User: The target is a CARD domain-containing protein from unclassified Candidatus Bathyarchaeota.

Target sequence: MARGERRRLLEGIVVLIRDTTWKCGRVERTVLEFLRNDIKGRGRARIKDMLERLEADGHKRSEFLDAIKRLEKRRIVKIMMPDSA

Starting nanobody, numbered sequentially along the chain: EVQLVESGGGLVRAGGSLRLSCAASLRFSFSFSQTVGWFRQDPGKEREFVAAIRWEDGSTSYPDSVKGRFTISKDNARNAVYLQMNNLKPEDTAVYYCAVKYNVFPDATRYRYWGQGTQVTVSS

Predicted structure:
Amino acid sequence: MARGERRRLLEGIVVLIRDTTWKCGRVERTVLEFLRNDIKGRGRARIKDMLERLEADGHKRSEFLDAIKRLEKRRIVKIMMPDSA
Amino acid sequence: EVQLVESGGGLVRAGGSLRLSCAASLRFSFSFSQTVGWFRQDPGKEREFVAAIRWEDGSTSYPDSVKGRFTISKDNARNAVYLQMNNLKPEDTAVYYCAVKYNVFPDATRYRYWGQGTQVTVSS
Repeated sequence: MARGERRRLLEGIVVLIRDTTWKCGRVERTVLEFLRNDIKGRGRARIKDMLERLEADGHKRSEFLDAIKRLEKRRIVKIMMPDSA
Repeated sequence: EVQLVESGGGLVRAGGSLRLSCAASLRFSFSFSQTVGWFRQDPGKEREFVAAIRWEDGSTSYPDSVKGRFTISKDNARNAVYLQMNNLKPEDTAVYYCAVKYNVFPDATRYRYWGQGTQVTVSS
């Protein structure tokens, strides 16, 4: 994933659309558990806020963003991006 | 908005026992990516680590000051963590807090969710 694409993803919202961990690695499962534990019951989070709470910085950030994209490709989550003005 | 609630504190004589409980709100579930810890603090001092349990495999850790006297445990069905404190000493007097950190990476150190604390007082 390109560096600019990763930077744009940080401004997005990840939304849980299927409750499954089938063939998911540890980082993917961590994302899913985080979304499941959303205290507002919406199964969604700002990606930036999630990564901060998980202490996912530096190389860890890239791992989590790649995991979120893999979950999106499998239609387990959806990424909602705001438009830039 | 995550709430951790400690209970079971009180006044006890030296040599006695107490069992502390930590429950999470219904919207928060302890999960495999987390470690639950107990800390204690006297007024004006830094918090002192007391015990931790890794949720995934149940492995535990303790400082030498409490090892052999305190036991941390978890109960998945009740979404709760316990601290059994035996052979209490006046030095164990403190406010006790439970806390949660994510431990997906070995270098994660920050406990992100904290309870309000429960007072333990050990009289001689």

Model: Every structure and binding effect described here is computed, not measured.

User: What does S31N, in the binder's CDR1, do in the first step?

Model: It is predicted to bind better, and the variant becomes the parent sequence. Both serine and asparagine rest against E33 on a target helix. The longer amide side chain may fit that polar surface more closely, but the contacts show no clear reason for the gain.

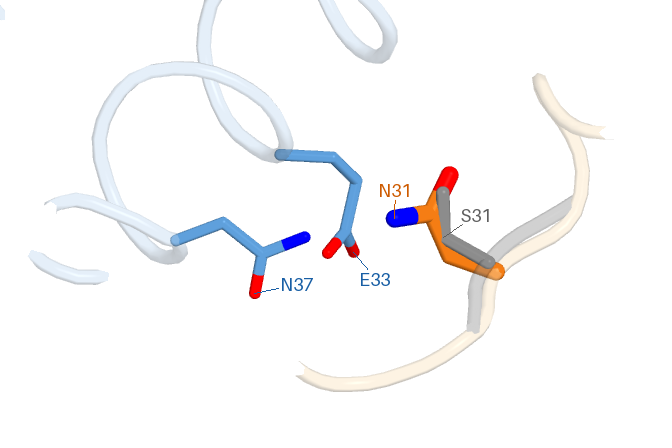
S31N near target E33 and N37, with the old side chain gray, the new one orange and target residues blue. These views use one predicted model apiece and draw its polar contacts as dashes; the text follows the consensus of the predictions, so the two can differ.

User: And F105M, in CDR3?

Model: Predicted binding is improved, so M105 is kept. The phenylalanine lies against target E55, A56, K60 and F64, whereas methionine holds only K60. Binder V104 gains contact with target L54, A56 and K60, suggesting that a slimmer, flexible neighbor lets it settle in. The gain comes despite lost salt bridges from binder D107 to target K60 and binder R112 to target E52, and a lost backbone hydrogen bond between binder R110 and target E55.

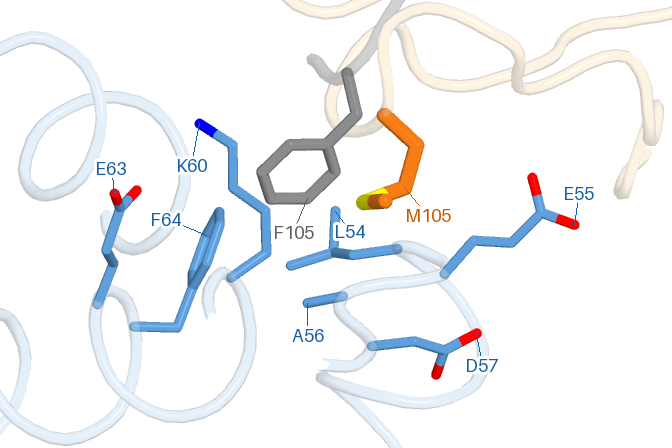
F105M with target L54, E55, A56, K60 and F64.

User: What happens with N31S, which restores the serine?

Model: This is a poorer predicted binder, and N31 stays. Serine forms a hydrogen bond to target E33, where asparagine simply makes contact, but binder F32 loses touch with target T30. Position 31 may matter partly through how it seats its aromatic neighbor.

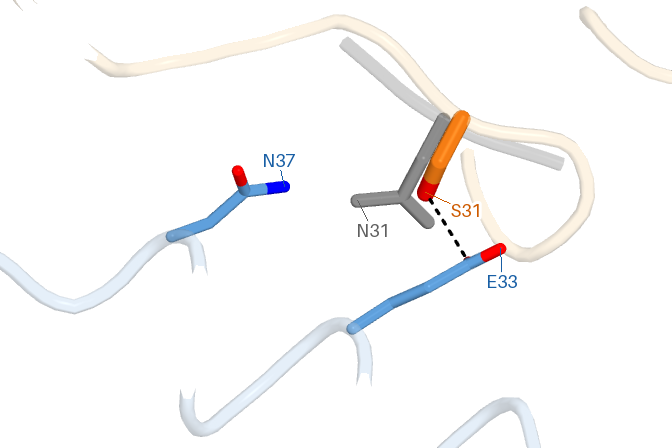
N31S beside target E33 and N37.

User: How do S29N in CDR1 and R112V in CDR3 fare together?

Model: The pair is superior by the score and enters the parent sequence. Binder position 29 keeps its backbone hydrogen bond to target N37. Binder R112 gives up a salt bridge with target E55 and a hydrogen bond to the backbone of target E52. The valine only grazes target R53, but binder Y113 now leans on that residue. Removing a positive charge near R53 may help, although neither substitution can be credited separately.

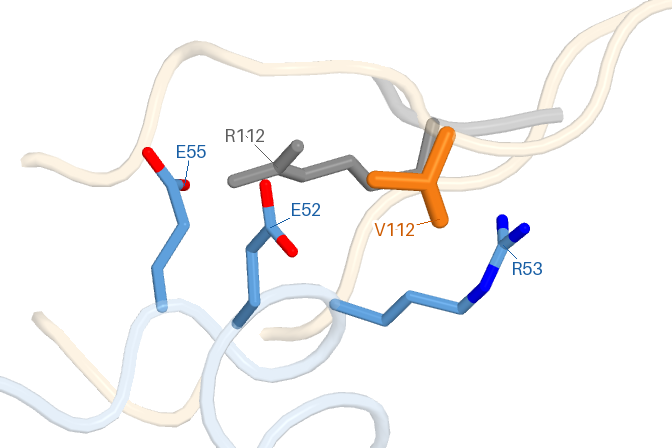
R112V with target E52, R53 and E55.

User: What about F32Y in CDR1?

Model: It is predicted to bind far worse and is dropped. Binder F32 nestles among R26, R29, T30 and E33 on a target helix, and with tyrosine the complex cannot be placed reliably. The only addition is a hydroxyl, so the site probably has little room beyond the phenyl ring.

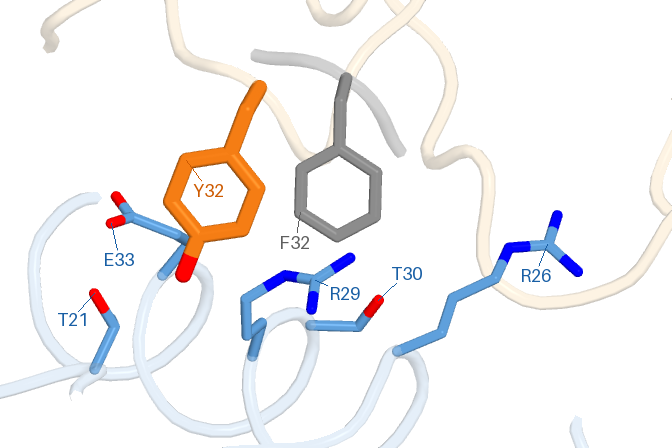
F32Y among target R26, R29, T30 and E33.

User: Suppose CDR3 takes both Y102F and R110N.

Model: Predicted binding is greatly reduced, and neither is kept. In the parent sequence, binder Y102 sits against the hydrophobic target residues F34 and L54, while binder R110 contacts target E55 and shares a backbone hydrogen bond with it. The variant has no dependable binding arrangement. Losing the hydroxyl, the long positive side chain or both could be responsible.

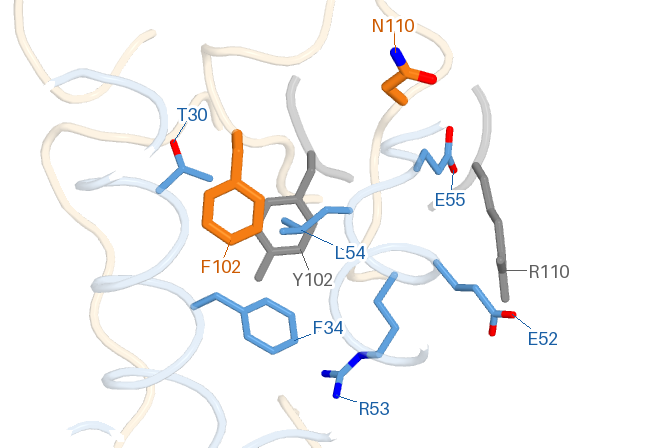
Y102F and R110N with target F34, R53, L54 and E55.

User: What comes of R27G in CDR1?

Model: Predicted binding is essentially unchanged, and the parent sequence keeps R27. The arginine rests on I39 and G41 in a target loop, while glycine merely brushes target R36 and N37. Since a whole side chain goes at no evident cost, those loop contacts seem to contribute little.

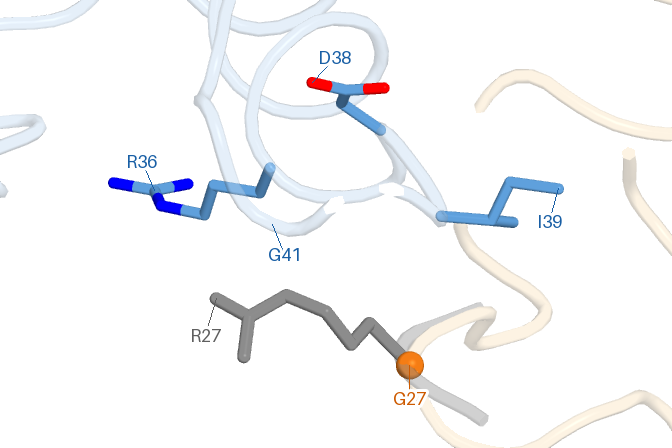
R27G near target R36, D38, I39 and G41.

User: Next is N29R in CDR1 with A108S in CDR3.

Model: This variant is predicted to bind far better, and both substitutions are carried forward. Binder R29 retains the backbone hydrogen bond to target N37. At binder position 108, alanine hardly reaches target E55, but serine hydrogen-bonds to it. A small hydroxyl donor suits a carboxylate, and the arginine may complement nearby target E33, though no salt bridge appears. How the gain divides between them is unknown.

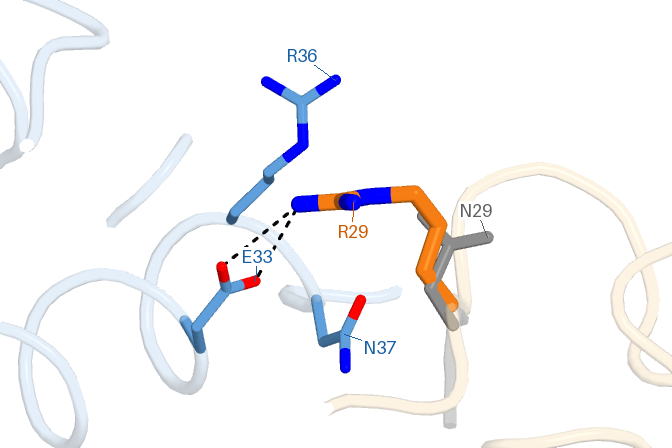
N29R with target E33, R36 and N37.

User: How does F28Y in CDR1 do alongside S108V?

Model: The result is far inferior by the score, so both are discarded. Tyrosine at binder position 28 meets target N37 just as phenylalanine does. Valine cannot make serine's hydrogen bond and only skims target E55. Binder M105 also leaves target E55 and binder V2 leaves target I39, while binder E1 gains a salt bridge with target R53. The missing hydrogen bond is a plausible cause, but F28Y may contribute.

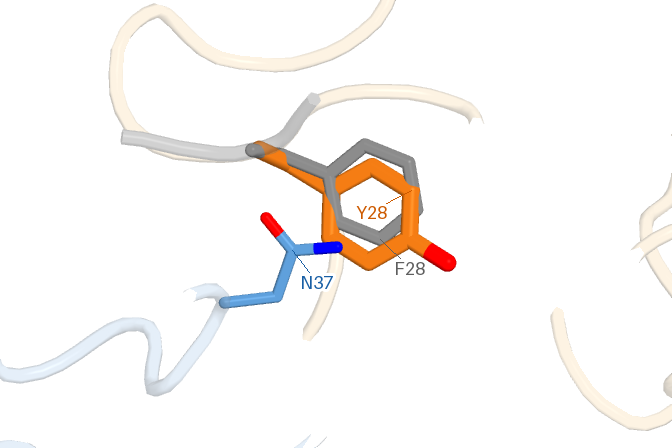
F28Y beside target N37.

User: And S33F alone, in CDR1?

Model: It is a much poorer predicted binder, and the serine stays. Binder S33 lies against target T30, and with phenylalanine there the model finds no convincing way to dock the nanobody. A bulky ring probably cannot fit so close to the helix.

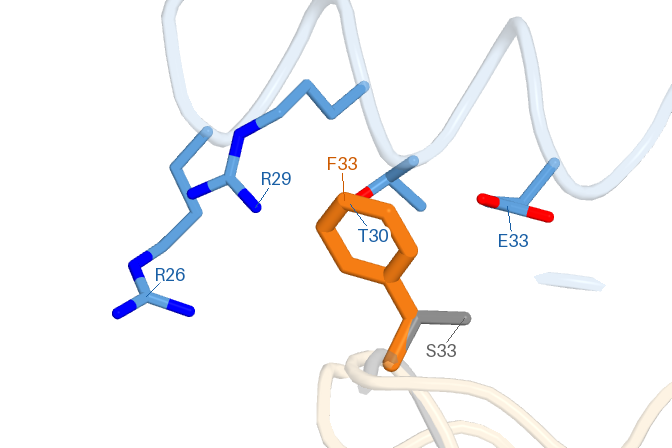
S33F, overlaid on the earlier design's pose, with target R26, R29, T30 and E33.

User: What if R29S is combined with E56S in CDR2?

Model: Predicted binding is sharply reduced, and the parent sequence stands. There, binder R29 makes its backbone hydrogen bond to target N37, and binder E56 forms a salt bridge with target R26. The variant's position on the target is uncertain. Serine at 29 supports that backbone bond in the starting design, which casts suspicion on the lost salt bridge, but losing the arginine could matter too.

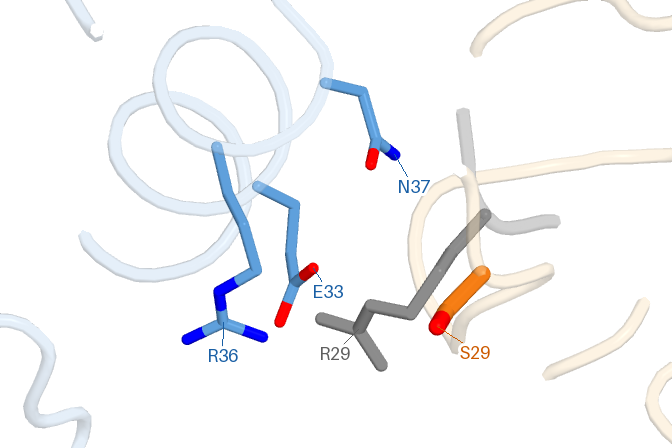
R29S near target E33, R36 and N37.

User: What do R27S and Y102N do as a pair?

Model: They are predicted to bind far worse and are left out. Binder R27 touches target G41, and binder Y102 spreads across target F34, R53 and L54, but no reliable complex emerges after the substitutions. Because position 27 tolerates glycine, Y102N is the likelier cause. A short polar amide would cover that largely hydrophobic patch poorly.

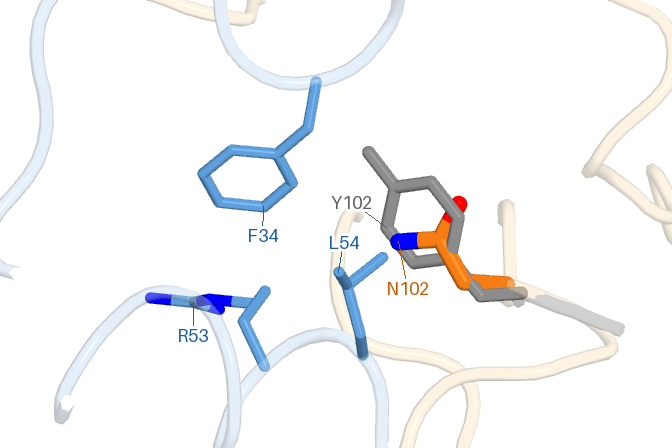
Y102N, superimposed on the earlier design's pose, with target F34, R53 and L54.

User: How about R29Y with E56K?

Model: By the score this pair is far inferior, and it is not adopted. The modelled complex is too uncertain to show whether binder position 29 still bonds to target N37. Lysine at binder position 56 replaces the salt bridge partner of target R26 with a like charge, and binder R54 is already close by. Repulsion is a reasonable inference, though the tyrosine's effect is not isolated.

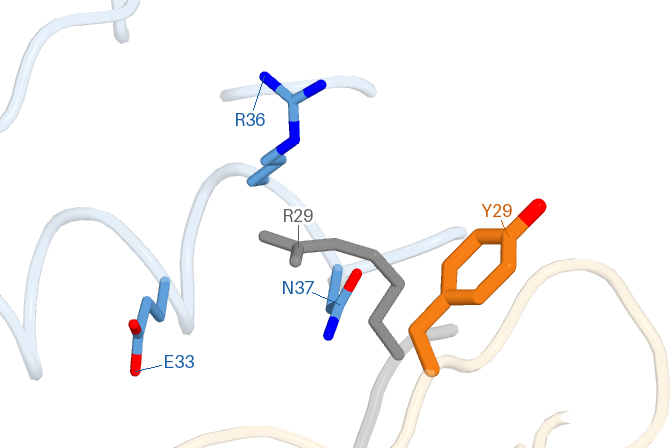
R29Y with target E33, R36 and N37.

User: What follows from S108H and Y113W, both in CDR3?

Model: Predicted binding is much reduced, so the parent sequence is retained. Binder S108 hydrogen-bonds to target E55 and binder Y113 lies against target R53, whereas the variant has no trustworthy placement. Both replacements are larger, and either might crowd this stretch of the target.

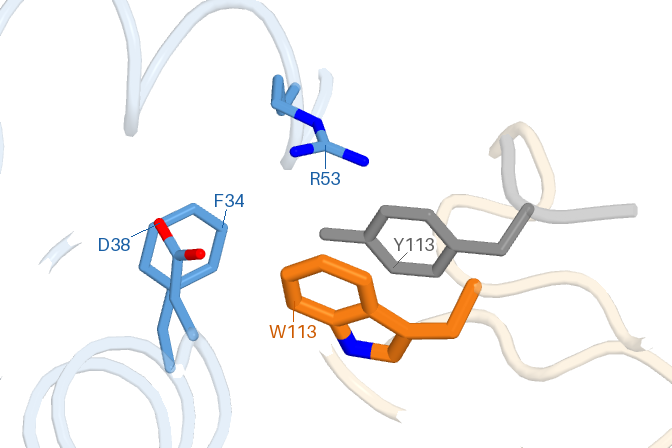
Y113W near target F34, D38 and R53.

User: And N31R together with S108F?

Model: This makes a far poorer predicted binder, and both are rejected. Binder R31 keeps the contact with target E33 and adds a hydrogen bond to target N37, but approaches the like charge of target R36. Binder F108 loses the hydrogen bond to target E55 and finds no stable partner.

CDR1 also shifts: binder F32 and S33 gain backbone hydrogen bonds to target E33, while F32 loses target R26 and T30. The new bonds apparently do not offset the losses, though the blame cannot be assigned to one substitution.

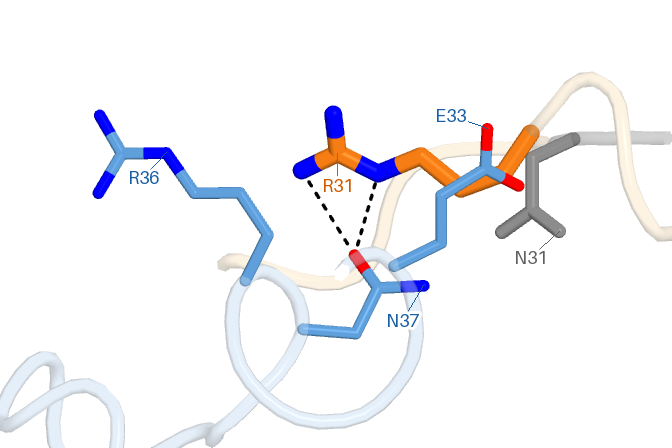
N31R with target E33, R36 and N37.

User: What is the effect of F28Q and F32W in CDR1?

Model: The variant is predicted to bind much worse and is set aside. Binder F28 normally contacts target N37, and binder F32 fits among target R26, R29, T30 and E33. With the substitutions, no credible docking remains. An oversized tryptophan would agree with the F32Y result, but removing the ring at 28 may also hurt.

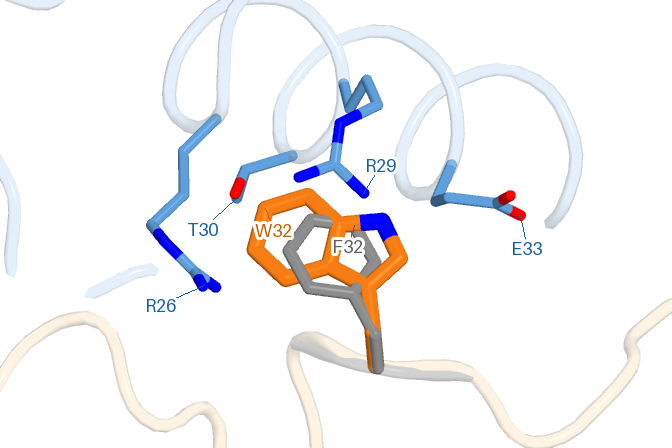
F32W, placed on the earlier design's pose, among target R26, R29, T30 and E33.

User: Does M105F, restoring the phenylalanine, make a difference?

Model: Predicted binding is greatly reduced, so M105 remains. Methionine here contacts target E55 and K60, while phenylalanine takes target A56, K60 and F64. Binder V104 loses target L54 and A56 and touches target T30 instead, and the salt bridge from binder D107 to target K60 returns. This largely reverses the changes seen with F105M, supporting the idea that the ring displaces V104 from a more favorable seat.

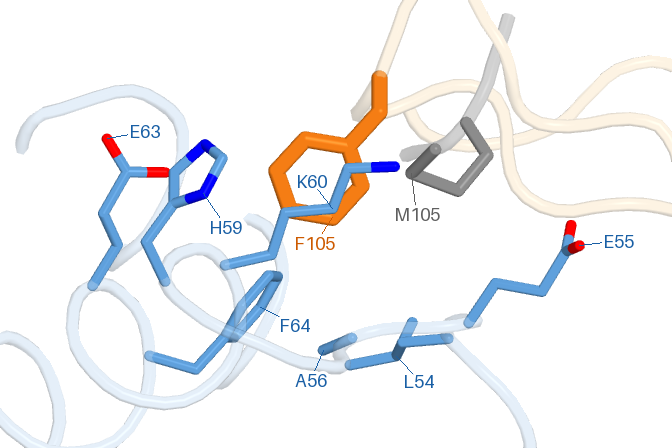
M105F with target L54, E55, A56, K60 and F64.

User: What does V112A do in CDR3?

Model: It is about level by the score, and valine is retained. In this background, both residues touch target R53 and share a backbone hydrogen bond with it. Binder V2 loses contact with target I39, at no apparent cost. The valine's extra methyl groups seem dispensable.

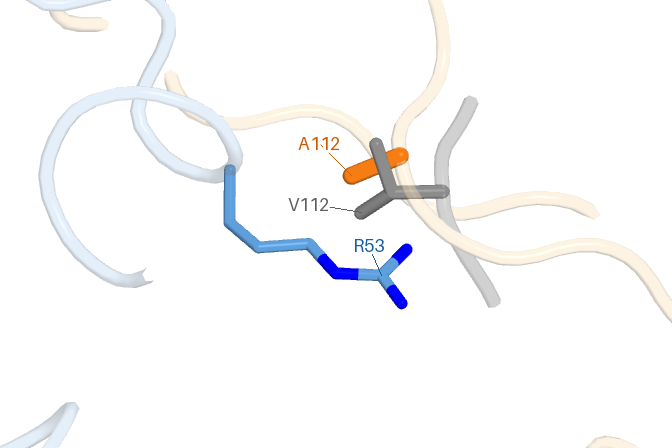
V112A beside target R53.

User: How do Y102N and Y113K fare together?

Model: They are predicted to bind far worse, and neither is carried forward. Binder Y102 covers target F34, R53 and L54, with binder Y113 also against R53. The variant cannot be positioned with any certainty. It removes both rings and puts a positive charge near a target arginine, so either substitution could be damaging.

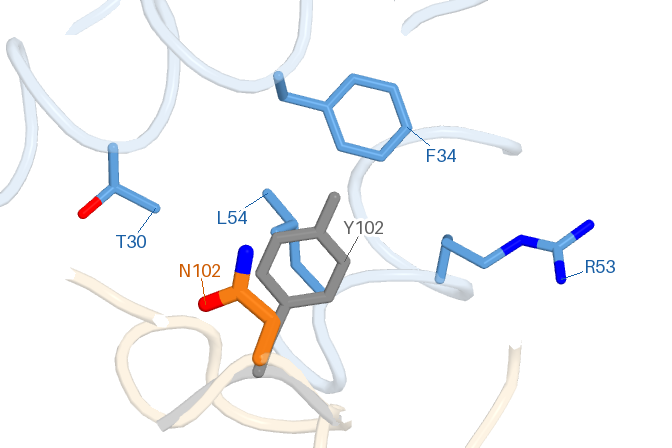
Y102N, laid over the earlier design's pose, with target T30, F34, R53 and L54.

User: Which design is best overall?

Model: The one from the N29R and A108S step, which differs from the start by S29R, S31N, F105M, A108S and R112V. It is predicted to bind far better than the starting nanobody, and its interface is modelled with confidence.

Final sequence: EVQLVESGGGLVRAGGSLRLSCAASLRFRFNFSQTVGWFRQDPGKEREFVAAIRWEDGSTSYPDSVKGRFTISKDNARNAVYLQMNNLKPEDTAVYYCAVKYNVMPDSTRYVYWGQGTQVTVSS

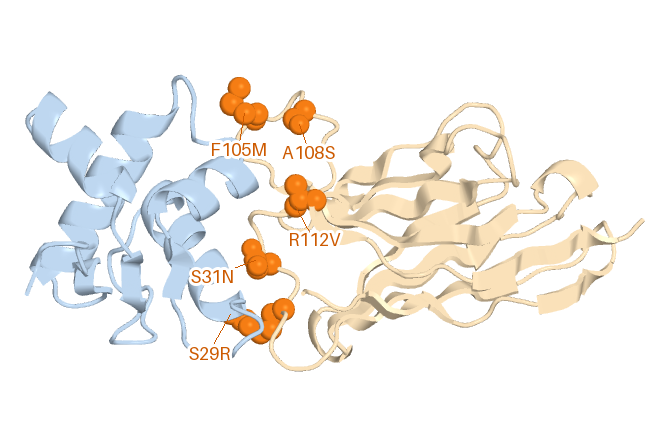
The whole final complex, with the target pale blue, the binder pale orange and side chains that differ from the start as orange spheres.

User: What does this target want from a binder?

Model: Along the target helix from R26 to N37, the predictions favor phenylalanine at binder position 32, a small serine at 33 and asparagine over serine at 31. They also appear to favor an acidic binder residue 56 facing target R26 and arginine at binder position 29, whose backbone bonds to target N37, though both are tested only in pairs.

In CDR3, they favor a flexible methionine at 105, which seems to let binder V104 sit against target L54, A56, K60 and F64. Paired substitutions also point to tyrosine at 102 over target F34 and L54, tyrosine at 113 against target R53, and a small hydrogen bond donor at 108 for target E55. Binder position 112 accepts valine or alanine, and position 27 can do without its side chain.

The predictions argue against larger rings at binder position 32, phenylalanine at 33 or 105 and, less certainly, bulk at 108 or added positive charge near target R26, R36 and R53. An extra hydrogen bond or salt bridge does not appear to be worth unseating binder F32 or V104.